An antibody Fv against a Rieske iron-sulfur subunit

The target is the cytochrome bc1 complex Rieske iron-sulfur subunit from Micrococcales: MATQPSRRTLLQVAGTVGAAAATTGALAGCGGSSAAPAQTTSAAGSALKAADIPVGGGKVVGQVVVTQPTAGTFKAFSAVCTHEGCLVSKIESAKITCTCHGSVFDAATGAVVSGPAKGPLAAKTVTVSGDSLTLS

The starting antibody Fv is: VH: EVHLVESGGALVKPGGSLKLSCAASGFTFSDYLMSWVRQTPDKRLEWVATILPDGSDKYYPDSVKGQFTISRDNAKNTLYLQMSSLKSEDTAMYYCSIQLSFRKAYWGQGTSVTVSS VL: DVLMTQTPLSLPVSLGDQASISCKSSQSLLNGNGNSMLEWYLQKPGQSPKLLVYKASKRFSGVPDRFSGSGSGTDFTLKISRVEAEDLGTYYCFQHLSPPPAFGGGTKLEIK

Structure prediction before any mutation:
Amino acid sequence: MATQPSRRTLLQVAGTVGAAAATTGALAGCGGSSAAPAQTTSAAGSALKAADIPVGGGKVVGQVVVTQPTAGTFKAFSAVCTHEGCLVSKIESAKITCTCHGSVFDAATGAVVSGPAKGPLAAKTVTVSGDSLTLS
Amino acid sequence: EVHLVESGGALVKPGGSLKLSCAASGFTFSDYLMSWVRQTPDKRLEWVATILPDGSDKYYPDSVKGQFTISRDNAKNTLYLQMSSLKSEDTAMYYCSIQLSFRKAYWGQGTSVTVSS
Amino acid sequence: DVLMTQTPLSLPVSLGDQASISCKSSQSLLNGNGNSMLEWYLQKPGQSPKLLVYKASKRFSGVPDRFSGSGSGTDFTLKISRVEAEDLGTYYCFQHLSPPPAFGGGTKLEIK
């Protein structure tokens, strides 16, 4: 039996994506429950901005978690929890939490802080270029 | 041996409130996150709440957000689900559950909640 | 949210038949390590659900080898090669890659 999962929505992106499926861009004024267009953003096409990553926090992008443990310092790790393979879901207070079984990792190093995971999150590369971050 | 026993299920009227309990033994309760899952009369299963080991964070689907509150008392090895503003669609068997790993998953026997006039 | 669609909803069989149950997810359940985060459960009458298969194809301890899971990504199948009376009940698929976790609607395996 699965115990658990996790959070309500990984991103809790209320309203921004409620609608779904149409051709991209359009959802802009379209169909969504409010409104805003889809943004394919823009940032010259960059998908990830440094400003999107809170200091002391982070963001899961696909299966990579990007953190900013101190201002101006960015780190990236696999978001695949080393316990049983769920995606990590919450990054706060310089910790990355997987809510399947409660494993917690250090947001600066990826090392295990607590819970059933036994190894660190695999390191990934993040490169800062102007306002943008590039993951590899 | 892991043992989970739910209690507190009852017949309640719409708009009422109820608090479910789950007594846990056989593992270090404070080390693990815990969940509630419900099964409606049509046999559909629905996850309804999760709480981290220290109680610091709680997670709910939109269908019960603002209506249910999960909590835990690690000194008593007990998990709780406070339900308010109950509606007929909340009628279900409520299970507490833990998964120590995918190979060590446990559910209790469930406690029945019926919301009916 | 990931929608899980199980078919059929009811599967009448004779004992000894092969049974096949389908589960489709609205999004890929494949993680970056190559595992599909899909489980299969059986709930026998009067019991809580019990795990049969995890990571789409791995049998849980004590599950007979007549149960086999297959599939990856979005399309998954549970097969029972020779149905026995103890296999009757309701089968659920369950995804736990992307929150919120979600169950399929269930497939009742019952005697024809």
């Amino acid at each position: 039996m699965a115990t658990q999962p996790s959070r309500r929505t990984l991103l809790q992106v209320a309203g921004t994506v409620g609608a779904a499926a149409a051709t991209t861009g359009a959802l802009a004024g379209c169909g969504g429950s409010s409104a805003a267009p889809a943004q394919t953003t823009s940032a010259a096409g960059s998908a990830l901005k440094a400003a999107d990553i809170p200091v002391g926090g982070g963001k899961v992008v696909g299966q990579v978690v990007v953190t900013q443990p101190t201002a101006g310092t960015f780190k990236a790790f696999s978001a695949v929890c080393t316990h049983e393979g769920c995606l990590v879901s919450k990054i706060e207070s310089a910790k990355i939490t997987c809510t399947c079984h409660g494993s917690v990792f250090d947001a600066a190093t990826g090392a295990v802080v607590s819970g059933p995971a036994k190894g660190p999150l695999a390191a990934k590369t993040v490169t800062v270029s102007g306002d943008s971050l590039t993951l590899s | 041996e892991v043992h989970l026993v739910e209690s507190g299920g009852a017949l309640v009227k719409p708009g009422g409130s109820l608090k479910l309990s789950c007594a846990a033994s056989g593992f270090t309760f404070s080390d693990y996150l815990m969940s509630w899952v419900r099964q409606t009369p049509d046999k559909r299963l629905e996850w309804v709440a999760t709480i981290l080991p220290d109680g610091s964070d709680k997670y709910y689907p939109d269908s019960v957000k603002g209506q249910f509150t999960i909590s835990r008392d690690n000194a008593k090895n007990t998990l709780y689900l406070q339900m308010s503003s109950l509606k007929s669609e909340d009628t279900a068997m409520y299970y507490c559950s833990i998964q120590l790993s995918f190979r060590k998953a446990y559910w209790g026997q469930g406690t029945s909640v019926t919301v009916s006039s | 949210d990931v929608l899980m669609t199980q078919t059929p909803l009811s599967l009448p069989v004779s004992l000894g038949d092969q049974a096949s149950i389908s589960c489709k997810s609205s999004q890929s359940l494949l993680n970056g390590n190559g595992n599909s985060m899909l489980e299969w459960y059986l709930q026998k009458p009067g019991q809580s659900p019990k795990l049969l298969v995890y990571k789409a194809s791995k049998r849980f301890s004590g599950v007979p080898d007549r149960f086999s899971g297959s599939g990856s990504g979005t399309d998954f199948t549970l097969k029972i090669s020779r149905v026995e009376a103890e296999d009757l009940g309701t089968y659920y698929c369950f995804q736990h890659l992307s929150p919120p976790p979600a169950f399929g609607g269930g497939t009742k395996l019952e005697i024809k």

The site is mostly loops. The heavy chain meets target T97, T99 and H101, while the light chain covers Q63, V80, G85 and L87. Numbering is sequential along each chain. All structures and outcomes here are computed, with no binding measurements behind them.

The first design, heavy-chain L33F with light-chain L30G, is predicted to bind about as well as the starting sequence, which remains the parent. In a different pose, the ring lies against target C100, H101 and G102, where leucine met T99 and H101. The glycine loses a backbone hydrogen bond to target Q63, so a gain and a loss may cancel.

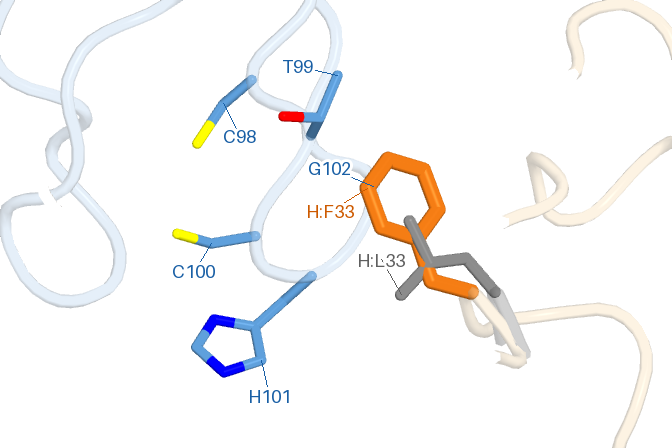
Heavy-chain L33F near target C98 to G102, with the old side chain gray, the new one orange and target residues blue. Dashes in these pictures mark polar contacts in a single prediction; the text follows the consensus of the predictions, so the two can differ.

Light-chain L97F is predicted to bind more tightly and is carried forward. In CDR-L3, leucine touched only target L87, whereas phenylalanine covers C86 too, probably burying more nonpolar surface. As the pose shifts, light-chain H96 reaches target C100 and light-chain P99 reaches target S89.

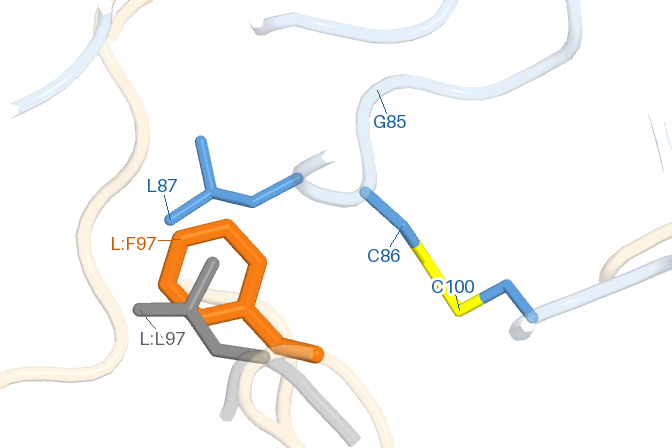
Light-chain L97F beside target G85, C86, L87 and C100.

Heavy-chain S101K with light-chain F97Y comes out level with the parent sequence. Tyrosine keeps the ring's contacts, adds target G85, and hydrogen-bonds to target Q63 and the L87 backbone. Lysine finds no lasting partner where serine grazed the target, and contacts with target E84, K90 and P116 are lost elsewhere, perhaps offsetting the gains.

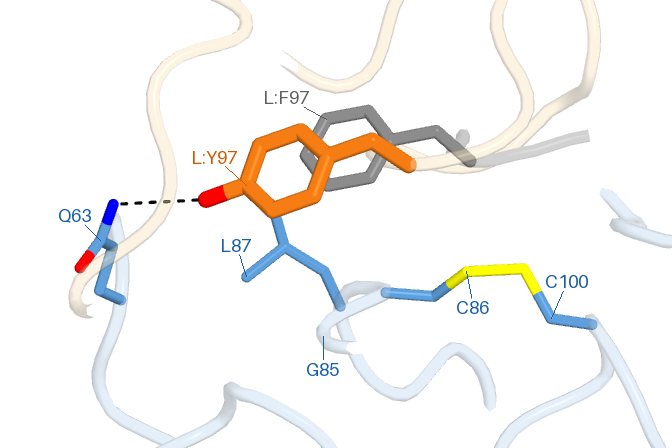
Light-chain F97Y with target Q63, G85, C86, L87 and C100.

Heavy-chain L52F leaves predicted binding about the same. This CDR-H2 side chain extends its reach from target T97 to T99, G102 and V104, while heavy-chain D57 stops resting on target K90. The broader contact brings no evident benefit.

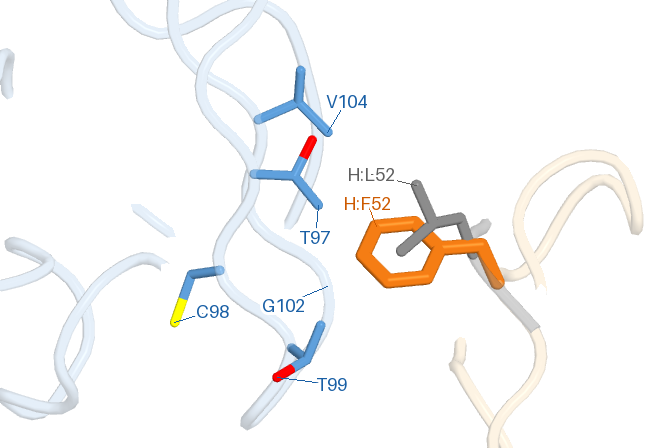
Heavy-chain L52F near target T97, T99, G102 and V104.

Heavy-chain F102T is expected to make little difference. The CDR-H3 ring lay against target E84, C86 and H101. Threonine gives up the latter two packing contacts but hydrogen-bonds to E84 and, through the backbone, H101, so polar contacts seem able to stand in for the ring.

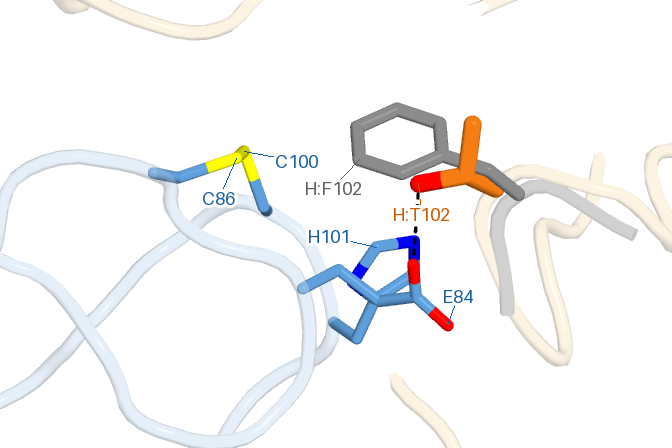
Heavy-chain F102T with target E84, C86, C100 and H101.

Heavy-chain L33R is predicted to bind far more weakly. In the parent sequence, this CDR-H1 leucine nestles against target T99 to G102. The arginine design has no reliable pose, so its contacts cannot be read, but a long, charged side chain plausibly fits poorly against this uncharged patch.

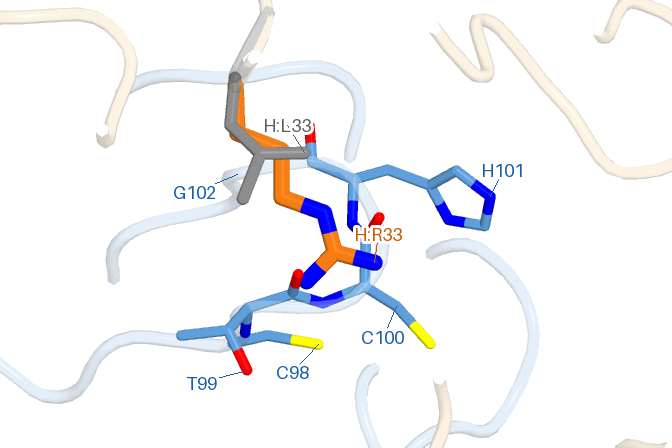
Heavy-chain L33R overlaid on the parent's pose near target C98 to G102.

Heavy-chain K58W with light-chain F97Y is neither a better nor a poorer predicted binder. Tryptophan only brushes target K90 from a position that had no steady contact. Tyrosine again adds target G85 and a backbone hydrogen bond to L87, but neither pairing suggests an advantage over phenylalanine.

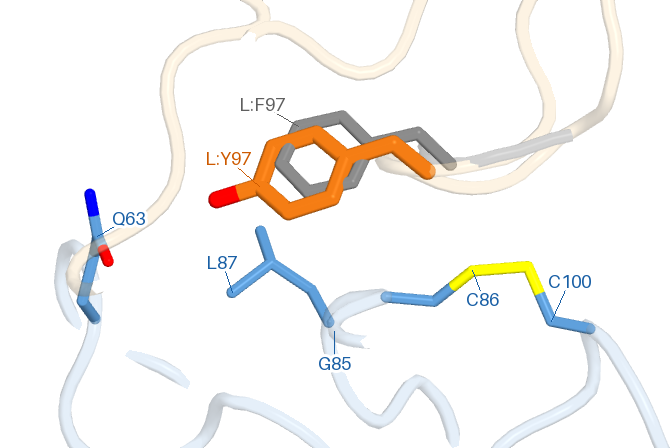
Light-chain F97Y beside target Q63, G85, C86, L87 and C100.

Heavy-chain L52V comes out even in the prediction. The shorter valine scarcely reaches target T97, on which leucine rested. With both larger and smaller side chains tolerated, this contact probably contributes little.

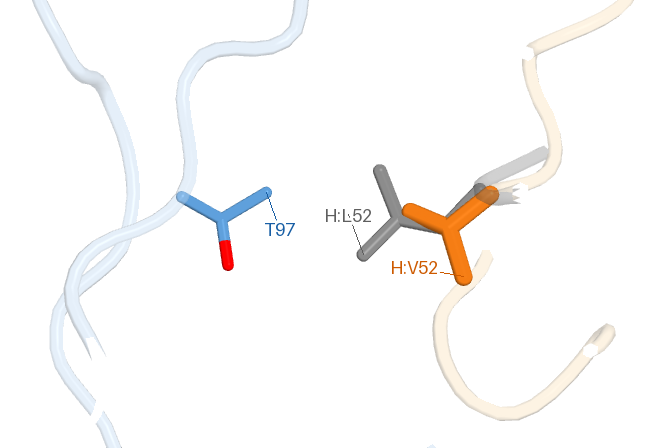
Heavy-chain L52V next to target T97.

Heavy-chain D31N is expected neither to help nor to hurt. Aspartate only skimmed target H101 and G115, and asparagine makes no persistent contact, suggesting that the charge matters little at this edge.

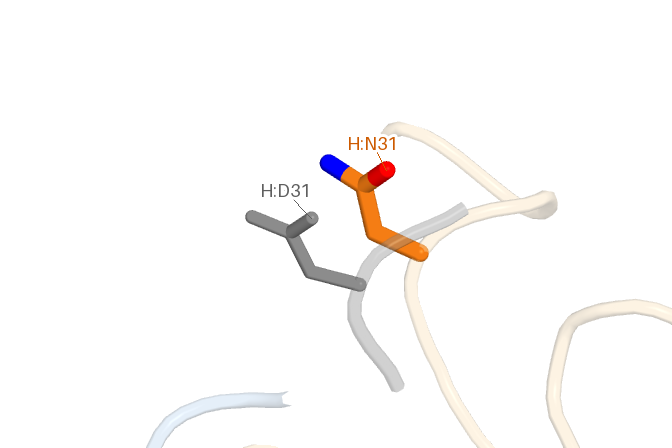
Heavy-chain D31N, with no target residue close enough to draw.

Light-chain N31Q is predicted to bind much like the parent sequence. In CDR-L1, asparagine hydrogen-bonded to the backbone of target G85. The longer glutamine leans on target V80 and G85 instead, so that bond appears replaceable.

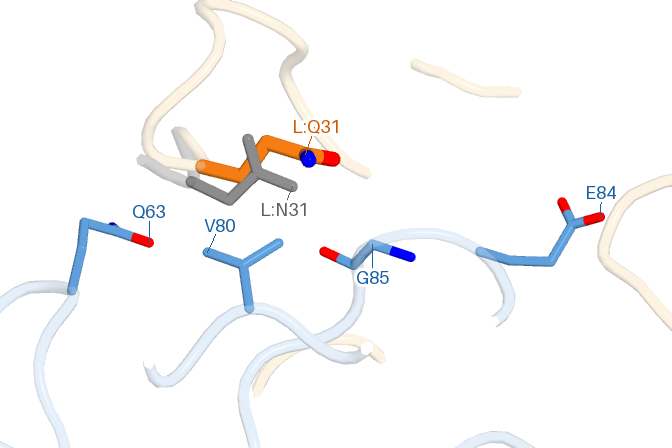
Light-chain N31Q with target Q63, V80, E84 and G85.

Heavy-chain L33T with light-chain N31H comes out behind in the prediction. Threonine hydrogen-bonds to the backbone of target T99 and G102 but loses leucine's packing against C100, H101 and G102. Histidine makes much the same trade as the tolerated glutamine, which casts suspicion on the threonine, though neither replacement is tested alone.

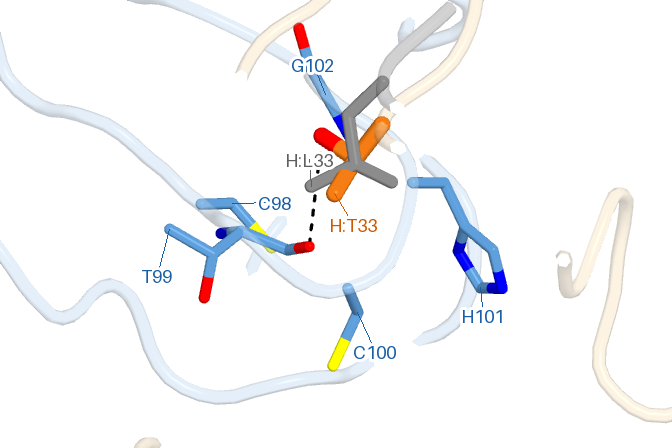
Heavy-chain L33T near target C98 to G102.

Light-chain P99D is a better predicted binder and becomes the parent sequence. Proline simply rested on target S89. In a new pose, aspartate keeps that contact, hydrogen-bonds to target S89 and T99, and forms a salt bridge with K90. Two hydroxyls and a positive charge are natural partners for a carboxylate, which likely explains the gain.

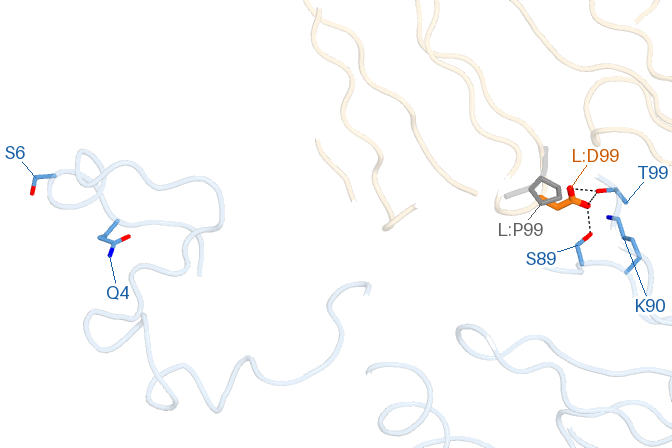
Light-chain P99D with target S89, K90 and T99.

Heavy-chain L52I with light-chain N31L is expected to hurt. The pose changes, leaving isoleucine only glancing contacts with target K95, T97 and V104. Leucine meets target L87 in place of asparagine's hydrogen bond to G85. Both positions tolerate other replacements, and the contacts do not settle which is responsible.

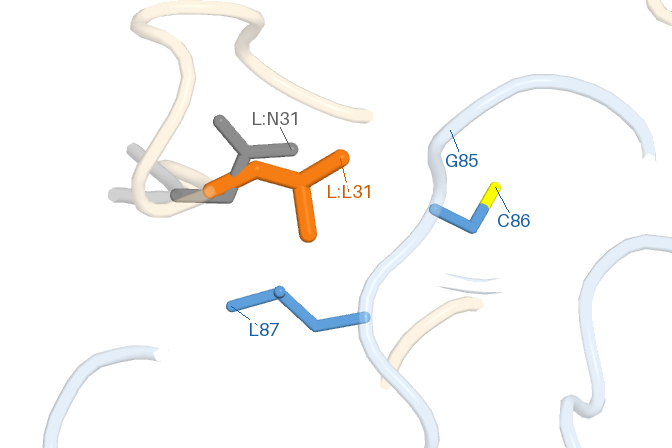
Light-chain N31L beside target G85, C86 and L87.

Heavy-chain P53Q is predicted to bind more tightly and is kept. Proline in CDR-H2 had no regular partner, whereas glutamine lies against target G102 and hydrogen-bonds to the backbone of G102 and G115. Its reach and amide group probably suit the accessible main chain of these glycines.

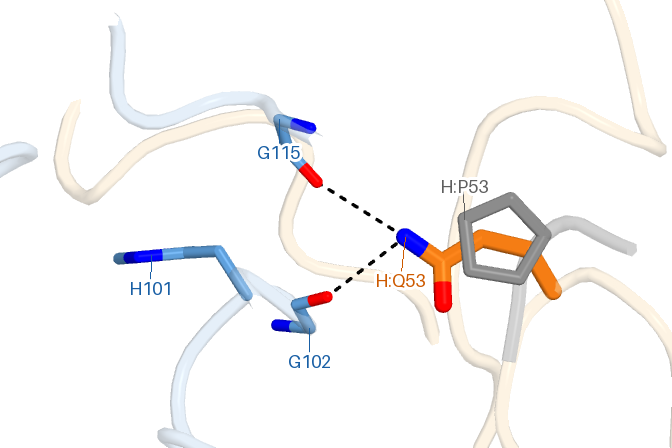
Heavy-chain P53Q with target H101, G102 and G115.

Heavy-chain Q99D with light-chain G32T comes out ahead in the prediction, and both replacements are retained. Aspartate settles against target H101, which glutamine only grazed. Threonine keeps glycine's backbone hydrogen bond to target Q63 and adds packing there. As the pose shifts, light-chain K55 gains a salt bridge with target E84, and heavy-chain Q53 trades its two hydrogen bonds for one to the target H101 backbone. The credit cannot be divided between the replacements.

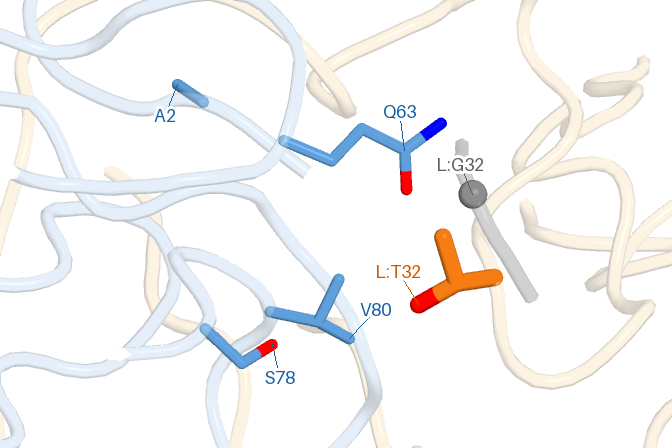
Light-chain G32T near target Q63, S78 and V80.

This design is the best overall and a far better predicted binder than the start, with a confidently modelled interface. It carries heavy-chain P53Q/Q99D and light-chain G32T/L97F/P99D: VH: EVHLVESGGALVKPGGSLKLSCAASGFTFSDYLMSWVRQTPDKRLEWVATILQDGSDKYYPDSVKGQFTISRDNAKNTLYLQMSSLKSEDTAMYYCSIDLSFRKAYWGQGTSVTVSS VL: DVLMTQTPLSLPVSLGDQASISCKSSQSLLNTNGNSMLEWYLQKPGQSPKLLVYKASKRFSGVPDRFSGSGSGTDFTLKISRVEAEDLGTYYCFQHFSDPPAFGGGTKLEIK

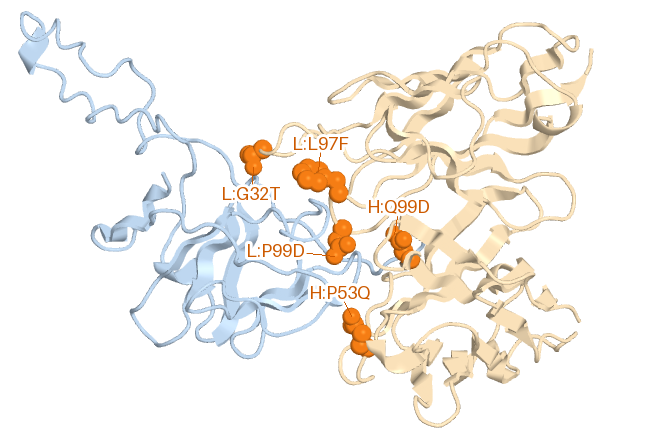
The final complex, with the target pale blue, the binder pale orange and the replaced side chains as orange spheres.

The predictions favor an aromatic ring at light-chain 97 over target C86 and L87, and aspartate at light-chain 99 facing target S89 and T99; its K90 salt bridge does not persist in the final model. Around target H101 and G102, they favor a sizeable hydrophobic side chain at heavy-chain 33 and a hydrogen-bonding amide at heavy-chain 53. Aspartate at heavy-chain 99 and threonine at light-chain 32 are supported only as a pair.

Heavy-chain 31, 52 and 102 look permissive, and extra bulk at 52 offers no predicted gain. The clearest thing to avoid is arginine at heavy-chain 33. The predictions also disfavor pairing heavy-chain L33T with light-chain N31H, or heavy-chain L52I with light-chain N31L.